Reading the interface between a minibinder and NADH-quinone oxidoreductase subunit C

The binder covers a stretch of the target's beta strands, along with neighbouring helical residues and loops. Acidic and hydrophobic side chains lie close together on this surface, while the loops contribute several positive charges. The target is NADH-quinone oxidoreductase subunit C from Syntrophobacteraceae, and the binder is a 74-residue miniprotein. All structures and binding effects described here are computed, and none has been measured.

Target sequence: MSEQQTQAWLDELCAALPAGALLGRESFRGQHSLLVDPGLLVSVMKLLKDRGGFRYLADLTALDRLPREPRFLLVYHLWNHAERRLIRVKTEARGEPPTVLSVTALWTTANWHERECYDLFGVEFRGHPDLRRILTADGWVGHPLRKDYPTMGPPEVQNWVPPRYAPPAPAATPAGDEGAAS

Starting binder sequence: GLDYNYFLSEVSDEDDDDVQIKLIVTFNDPGGAIIPVYMRVPKPKKEKDRRRLLTFKVKYKGKTIIIPVDVDLN

Folding the sequences together gives this model.
């Protein structure tokens, strides 16, 4: 599908969004992003799923924008199999603690995605049925992917302590949390 | 054997010098797990620097699995 055809398709879909929900829109190198008002997130995401055909939540992550406020931006990657399209939806977490609405009502796999963001960034998801840590070890303090986490280097390049001195490795995926959808 | 699939996501803040990369690895064995792995890499300065070979280390069931991924950074 041409870039022009994709833009026209997105224009039509965005025109159906609730008033005030779409705060911004960006296309870069064929990647399309929608910035969405956090109070209207679930309404937008339901329309994208039901009318837009975005039935697969491929990823949810948080971006720590310290020192910018609001500090945390949530980024959702949604996939439409029929049209072979990927779209990004972005929304800001508000409040202390930083909070967004849960989308577990729309994609069952959001359950573990949201627990991951909570665990690693400390973003809370209002309406999540069982929000708790999933990757860090029991008793872990803080949220290790925050920019201001006390550290021995950035988490993604950290040389962790040899096994004999390290806490047990964080559980990658607890049993029973791989989501009904998979 | 350990069979798996993955999804790679790339996000960045305009004010940062690096890109946040996440590899979501899904293991397809009966006790299967979904394991996210994070990495931050420098933003490309030139078009030729956008292509990278990223190597992810994933521990699962006592094994370290090395996943090389060719990426084309935005």
């Amino acid at each position: 599908m041409s870039e022009q055809q994709t833009q026209a398709w997105l224009d039509e879909l965005c025109a159906a969004l609730p008033a005030g929900a779409l705060l911004g829109r960006e296309s870069f190198r064929g990647q399309h992003s929608l910035l969405v008002d956090p109070g209207l997130l679930v309404s937008v995401m339901k329309l994208l799923k039901d009318r837009g055909g975005f039935r697969y939540l491929a990823d949810l992550t948080a971006l720590d924008r310290l020192p910018r406020e609001p500090r945390f931006l949530l980024v959702y990657h949604l996939w439409n199999h029929a049209e072979r399209r990927l779209i990004r939806v972005k929304t800001e977490a508000r409040g202390e603690p930083p909070t967004v609405l849960s989308v577990t009502a729309l994609w069952t796999t959001a359950n573990w995605h949201e627990r991951e963001c909570y665990d690693l960034f400390g973003v809370e998801f209002r309406g999540h049925p069982d929000l708790r840590r999933i990757l860090t070890a029991d008793g872990w303090v803080g949220h290790p992917l925050r920019k201001d986490y006390p550290t021995m280097g950035p988490p993604e390049v950290q040389n962790w302590v040899p096994p004999r001195y390290a806490p047990p490795a964080p559980a990658a995926t607890p049993a029973g949390d791989e989501g009904a959808a998979s | 054997g350990l069979d798996y699939n993955y999804f790679l996501s790339e996000v960045s803040d305009e004010d940062d010098d690096d890109v946040q990369i996440k590899l979501i690895v899904t293991f397809n064995d009966p006790g299967g797990a979904i394991i996210p792995v994070y990495m931050r890499v420098p933003k490309p300065k030139k078009e030729k620097d956008r292509r990278r070979l990223l190597t992810f280390k994933v521990k699962y069931k006592g094994k370290t699995i090395i996943i090389p991924v060719d990426v084309d950074l935005n």

Each variant makes one change to the current lead, the best design so far, and is compared with it. A change is carried forward only if it improves predicted binding.

What does Lys22Ser do in the binder's second strand? Lys22 forms salt bridges with target Asp59 and Glu116, rests against Asp59 and hydrogen-bonds to the backbone of target Leu60. The variant is predicted to bind far worse, and no reliable bound arrangement emerges. Serine is short and neutral, so it probably can neither reach these partners nor offset the two negative charges.

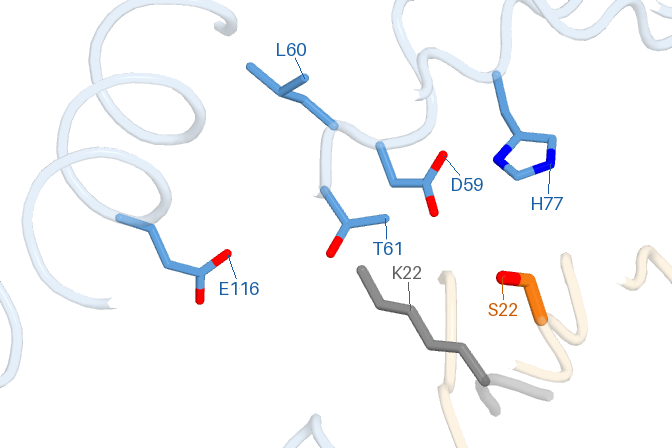
Lys22Ser near target Asp59, Leu60 and Glu116, with the old side chain in gray, the new one in orange and target residues in blue. The close-ups each come from a single predicted structure, whose polar contacts are dashed; only those that persist from model to model count as bonds in the text.

How does Tyr38Phe fare in the third strand? The tyrosine hydrogen-bonds to target Thr61 and Glu116 and lies against Glu116, Leu120, Phe121 and Leu145. Predicted binding is much worse, and the binder cannot be placed with confidence. Phenylalanine keeps the ring and lacks only the hydroxyl, which suggests that this partly hydrophobic site also needs a hydrogen-bonding group.

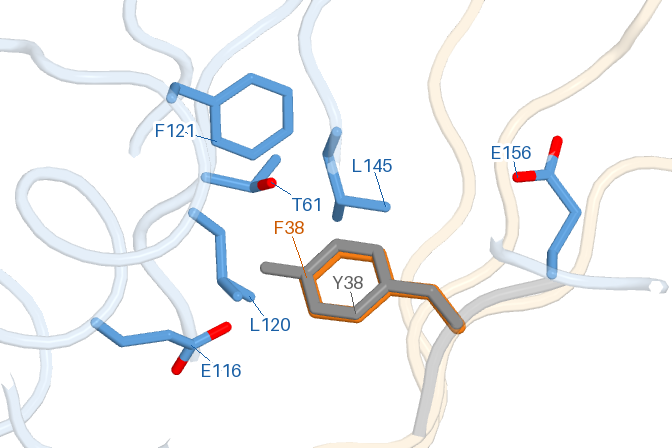
Tyr38Phe laid onto the earlier design's pose, with target Thr61, Glu116, Leu120, Phe121 and Leu145.

What follows from Gln20Met in the second strand? Gln20 makes hydrogen bonds to target Thr61 and the backbone of Ala62. This variant is predicted to bind far worse. The binder shifts, and methionine only grazes target Leu145. Although similar in length to glutamine, it has no amide, so the missing hydrogen bonds are the likely cost.

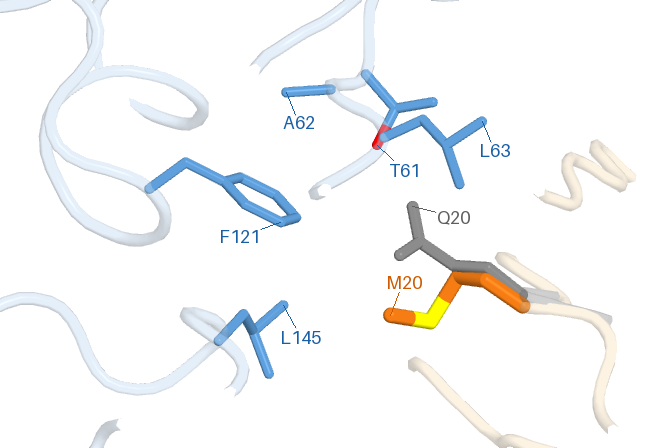
Gln20Met beside target Thr61, Ala62 and Leu145.

In the first strand, what is the effect of Phe7Ile? The phenylalanine sits against target Ala58, Asp59 and His77. With isoleucine, the design is predicted to bind worse. The new side chain finds no lasting contact, the binder moves, and its Pro36 loses touch with target Leu135. A shorter, branched group probably cannot cover the surface that the flat ring reaches.

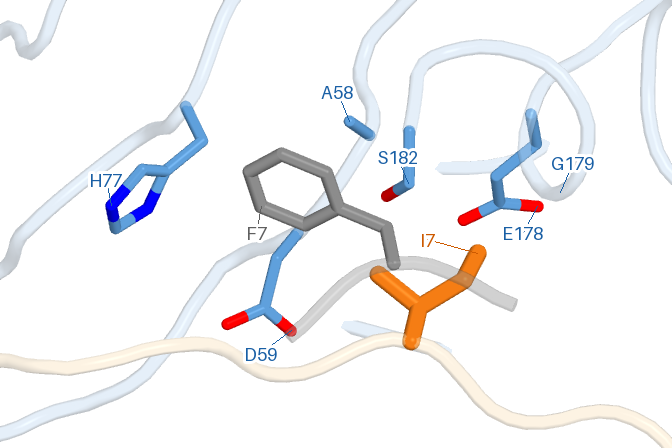
Phe7Ile with target Ala58, Asp59 and His77.

What happens with Ala33Met? This alanine lies in a binder loop and has no consistent partner on the target. Predicted binding is about the same, so alanine stays. Methionine finds no partner either, although the pose shifts and binder Tyr38 loses contact with target Phe121. The longer side chain appears to add nothing to the interface.

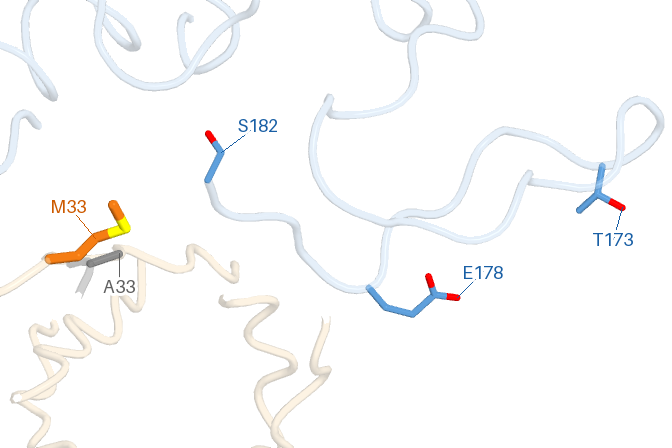
Ala33Met with target Thr173, Glu178 and Ser182.

How does Ile34Leu compare with the current lead? Ile34, in the third strand, leans on target Trp112. The two designs are predicted to bind about equally, and the change is not kept. Leucine still meets Trp112, while a shift in pose separates binder Asp15 from target Arg68 and binder Pro36 from target Leu135. Either hydrophobic shape seems to suit the tryptophan.

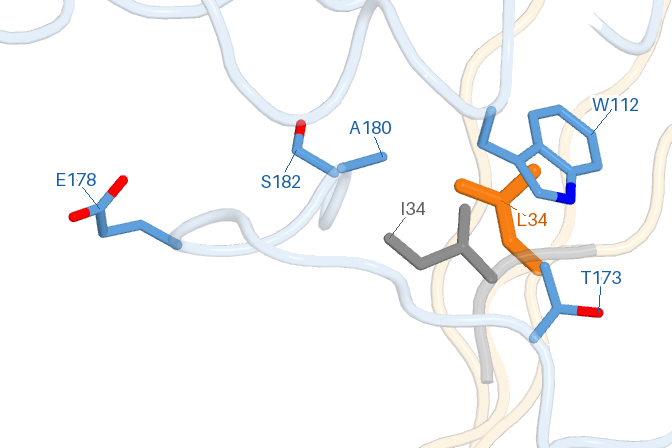
Ile34Leu next to target Trp112.

What comes of Glu10Gln in the first strand? Glu10 makes a backbone hydrogen bond with target Arg88. The variant is predicted to bind better and becomes the current lead. Glutamine preserves that bond, and in the adjusted pose binder Val11 gains contact with target Leu63. Removing a negative charge may let the strand settle more favourably, but this is an indirect inference, since glutamine itself gains no contact.

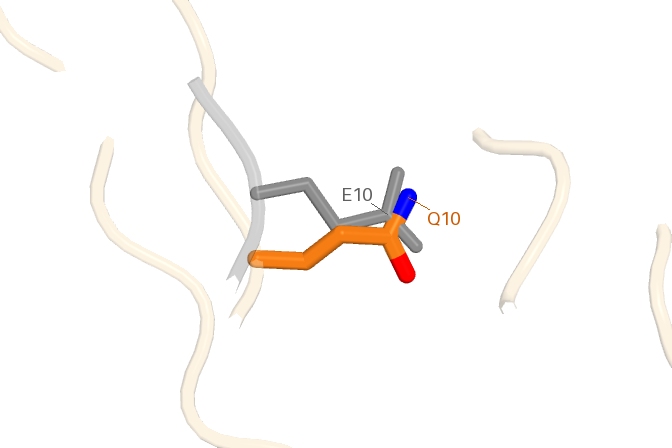
Glu10Gln, with no target residue near enough to be drawn.

With Gln10 in place, what does Asp16Trp do? Asp16, in a binder loop, forms a salt bridge with target Lys147. The design is predicted to bind much worse, and its position on the target becomes uncertain. Tryptophan removes the charge pairing and adds considerable bulk, and either could be responsible.

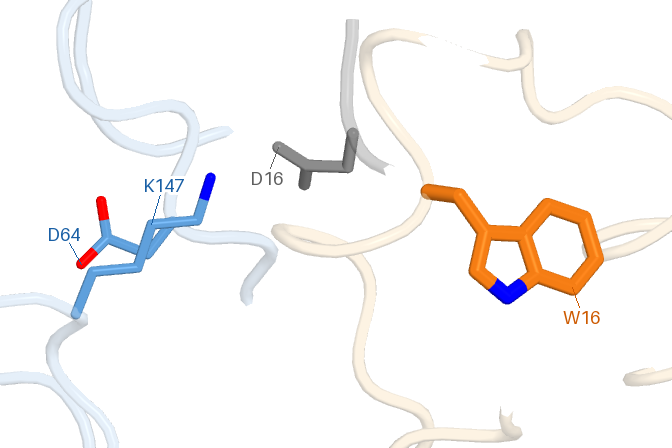
Asp16Trp laid onto the earlier design's pose, near target Asp64 and Lys147.

What about Asp15Glu, one position earlier in that loop? Asp15 pairs with the positive charge of target Arg68. Predicted binding is essentially unchanged, and aspartate remains. The binder shifts, leaving glutamate without a persistent contact despite its matching charge. This salt bridge seems to contribute little, as is often true of charge pairs exposed to water.

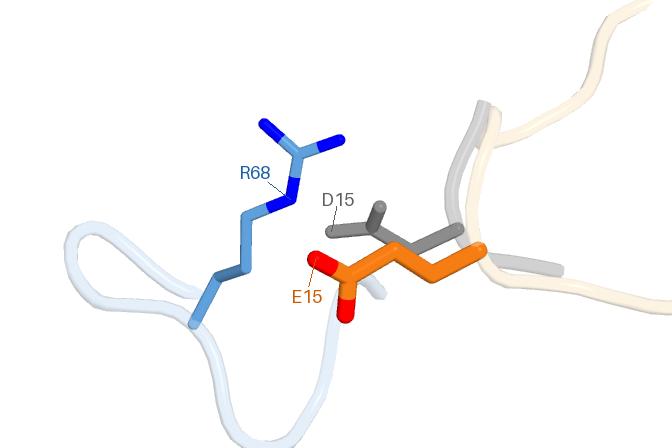
Asp15Glu with target Arg68.

How does the third strand respond to Pro36Val? In the current lead, the proline rests against target Glu116. The variant is predicted to bind about as well, so it is set aside. Valine touches both Glu116 and Trp112 of the target. As the pose adjusts, binder Ile24 also reaches Trp112, and binder Tyr38 gains a hydrogen bond to target Thr61. The contacts do not explain why these additions bring no benefit.

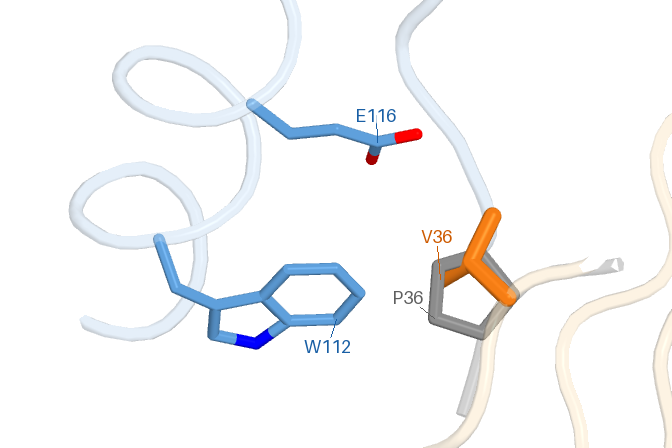
Pro36Val with target Trp112 and Glu116, the old binder laid onto the new pose.

What is the result of Val11Tyr in the first strand? Val11 nestles against target Thr61, Leu63 and Val75. Binding is predicted to be far worse, with no dependable placement of the binder. The likely reason is size: a site that accommodates valine may have no room for a long aromatic side chain.

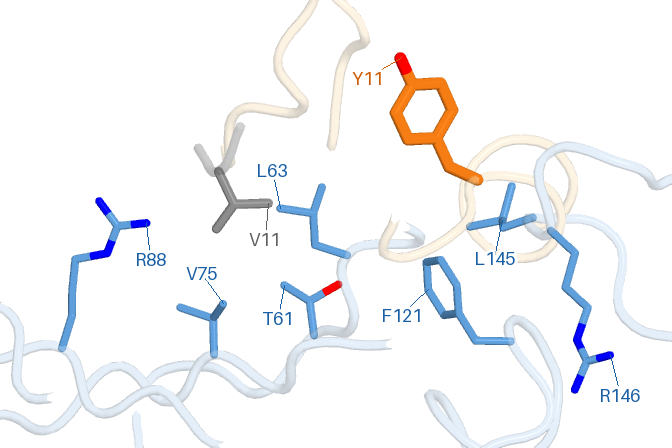
Val11Tyr laid onto the earlier design's pose, among target Thr61, Leu63 and Val75.

On the same strand, how does Ser9His turn out? Ser9 touches target Asp59 and hydrogen-bonds to it. This design is predicted to bind far worse. Histidine lies against target Asp59 and His77 but lacks the hydrogen bond, and binder Phe7 loses its contacts with target Ala58, Asp59 and His77. In the shifted pose, binder Gln20 meets target Leu63 and binder Tyr38 bonds to target Thr61, apparently without compensating. The larger side chain probably displaces Phe7 as well as giving up serine's bond.

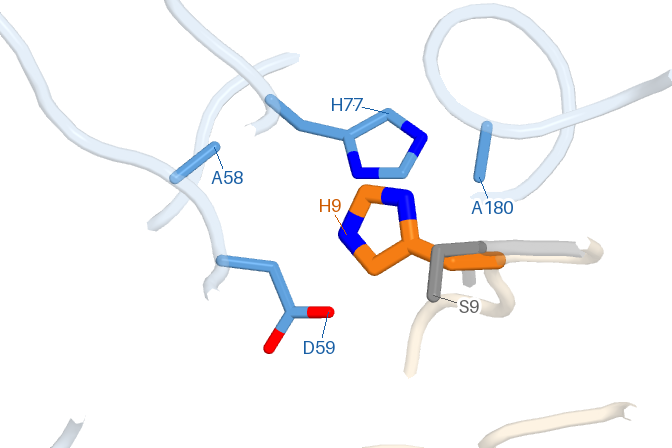
Ser9His beside target Ala58, Asp59 and His77.

What does Asp72Leu do in the fifth strand? In the current lead, Asp72 has a salt bridge to target Arg29. Predicted binding stays about level, and the change is not adopted. The binder moves and leucine has no regular contact with the target, suggesting that this charge pair is dispensable.

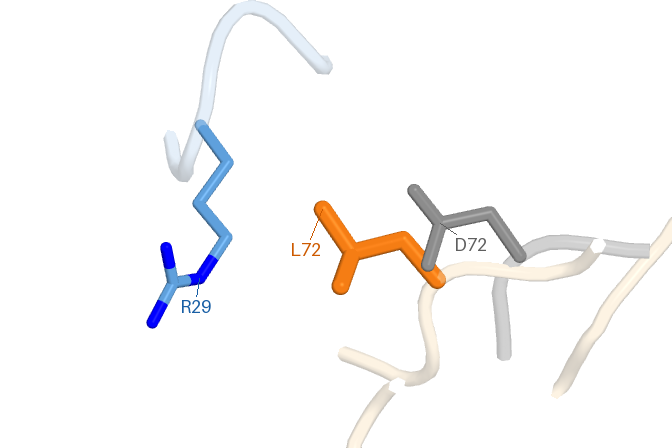
Asp72Leu with target Arg29.

How does Ile24Leu fare in the second strand? The isoleucine sits against target Asp59. The variant is predicted to bind better and takes over as the current lead. Leucine contacts target Trp112 instead, and the accompanying shift brings binder Gln20 against target Leu63. Leucine branches farther from the backbone than isoleucine, which plausibly directs its hydrophobic end toward an aromatic ring, a more suitable neighbour than a charged aspartate.

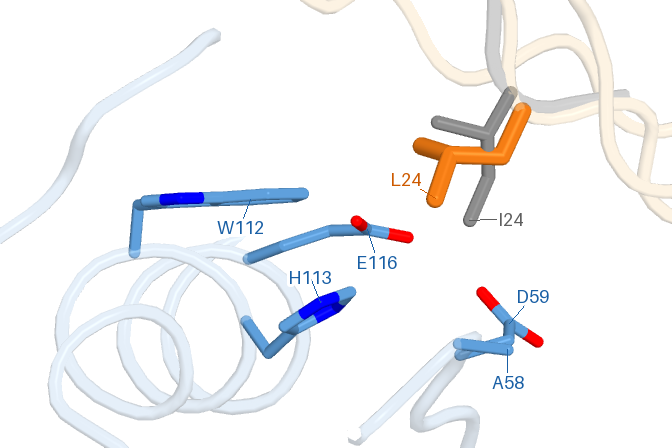
Ile24Leu with target Asp59, Trp112, His113 and Glu116.

What is the effect of Asp18Glu, also in the second strand? Asp18 makes no sustained contact with the target. The prediction shows no real difference in binding, so aspartate is retained. Glutamate is likewise unpartnered, and binder Glu14 and Asp15 lose their salt bridges to target Arg68, again suggesting that these particular pairs matter little.

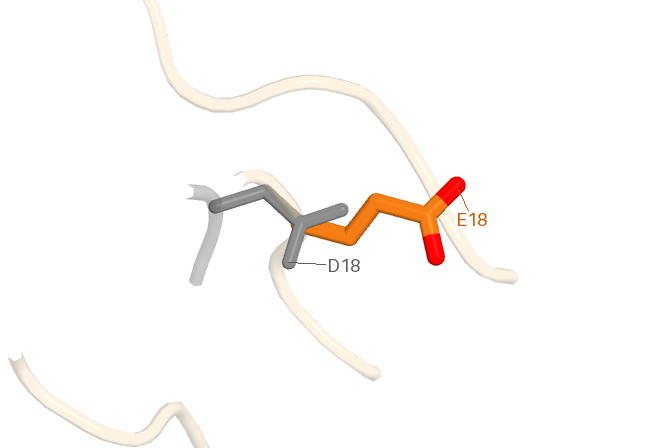
Asp18Glu, with no target residue close enough to be drawn.

The best design overall carries Glu10Gln and Ile24Leu. It is predicted to bind better than the starting binder, and its interface is modelled with confidence.

Final binder sequence: GLDYNYFLSQVSDEDDDDVQIKLLVTFNDPGGAIIPVYMRVPKPKKEKDRRRLLTFKVKYKGKTIIIPVDVDLN

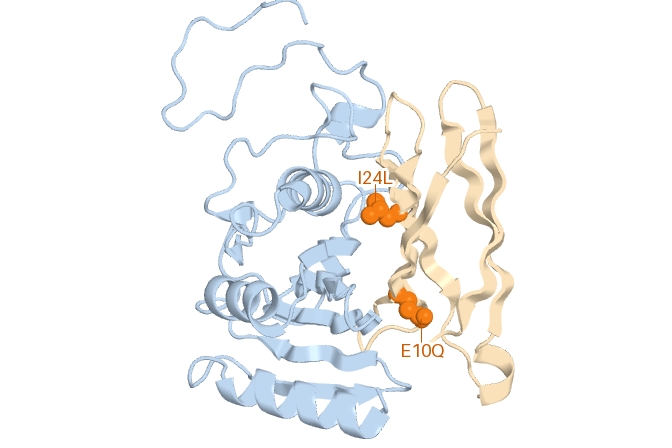
The whole final complex, with the target in pale blue, the binder in pale orange and the side chains changed by Glu10Gln and Ile24Leu as orange spheres.

Against this target, the predictions favor a binder with closely matched polar groups. Binder Lys22 supplies a long, positive side chain for target Asp59 and Glu116, and binder Ser9 offers Asp59 a small hydrogen-bond donor. Binder Gln20 presents an amide to target Thr61 and Ala62, while binder Tyr38 combines a hydroxyl for target Thr61 and Glu116 with a ring for the nearby hydrophobic residues.

Around these, the predictions favor an aromatic ring at binder position 7, a compact valine at 11, neutral glutamine over glutamate at 10, and leucine at 24 facing target Trp112. Binder position 34 accepts isoleucine or leucine, and 36 accepts proline or valine. Aspartate at binder position 16, opposite target Lys147, is worth keeping, though only tryptophan was tried in its place, whereas the salt bridges from binder positions 14, 15 and 72 appear optional. The changes to avoid, on these predictions, are removing the charge or hydrogen-bonding groups at binder positions 20, 22 and 38, and putting bulky rings at 9, 11 or 16.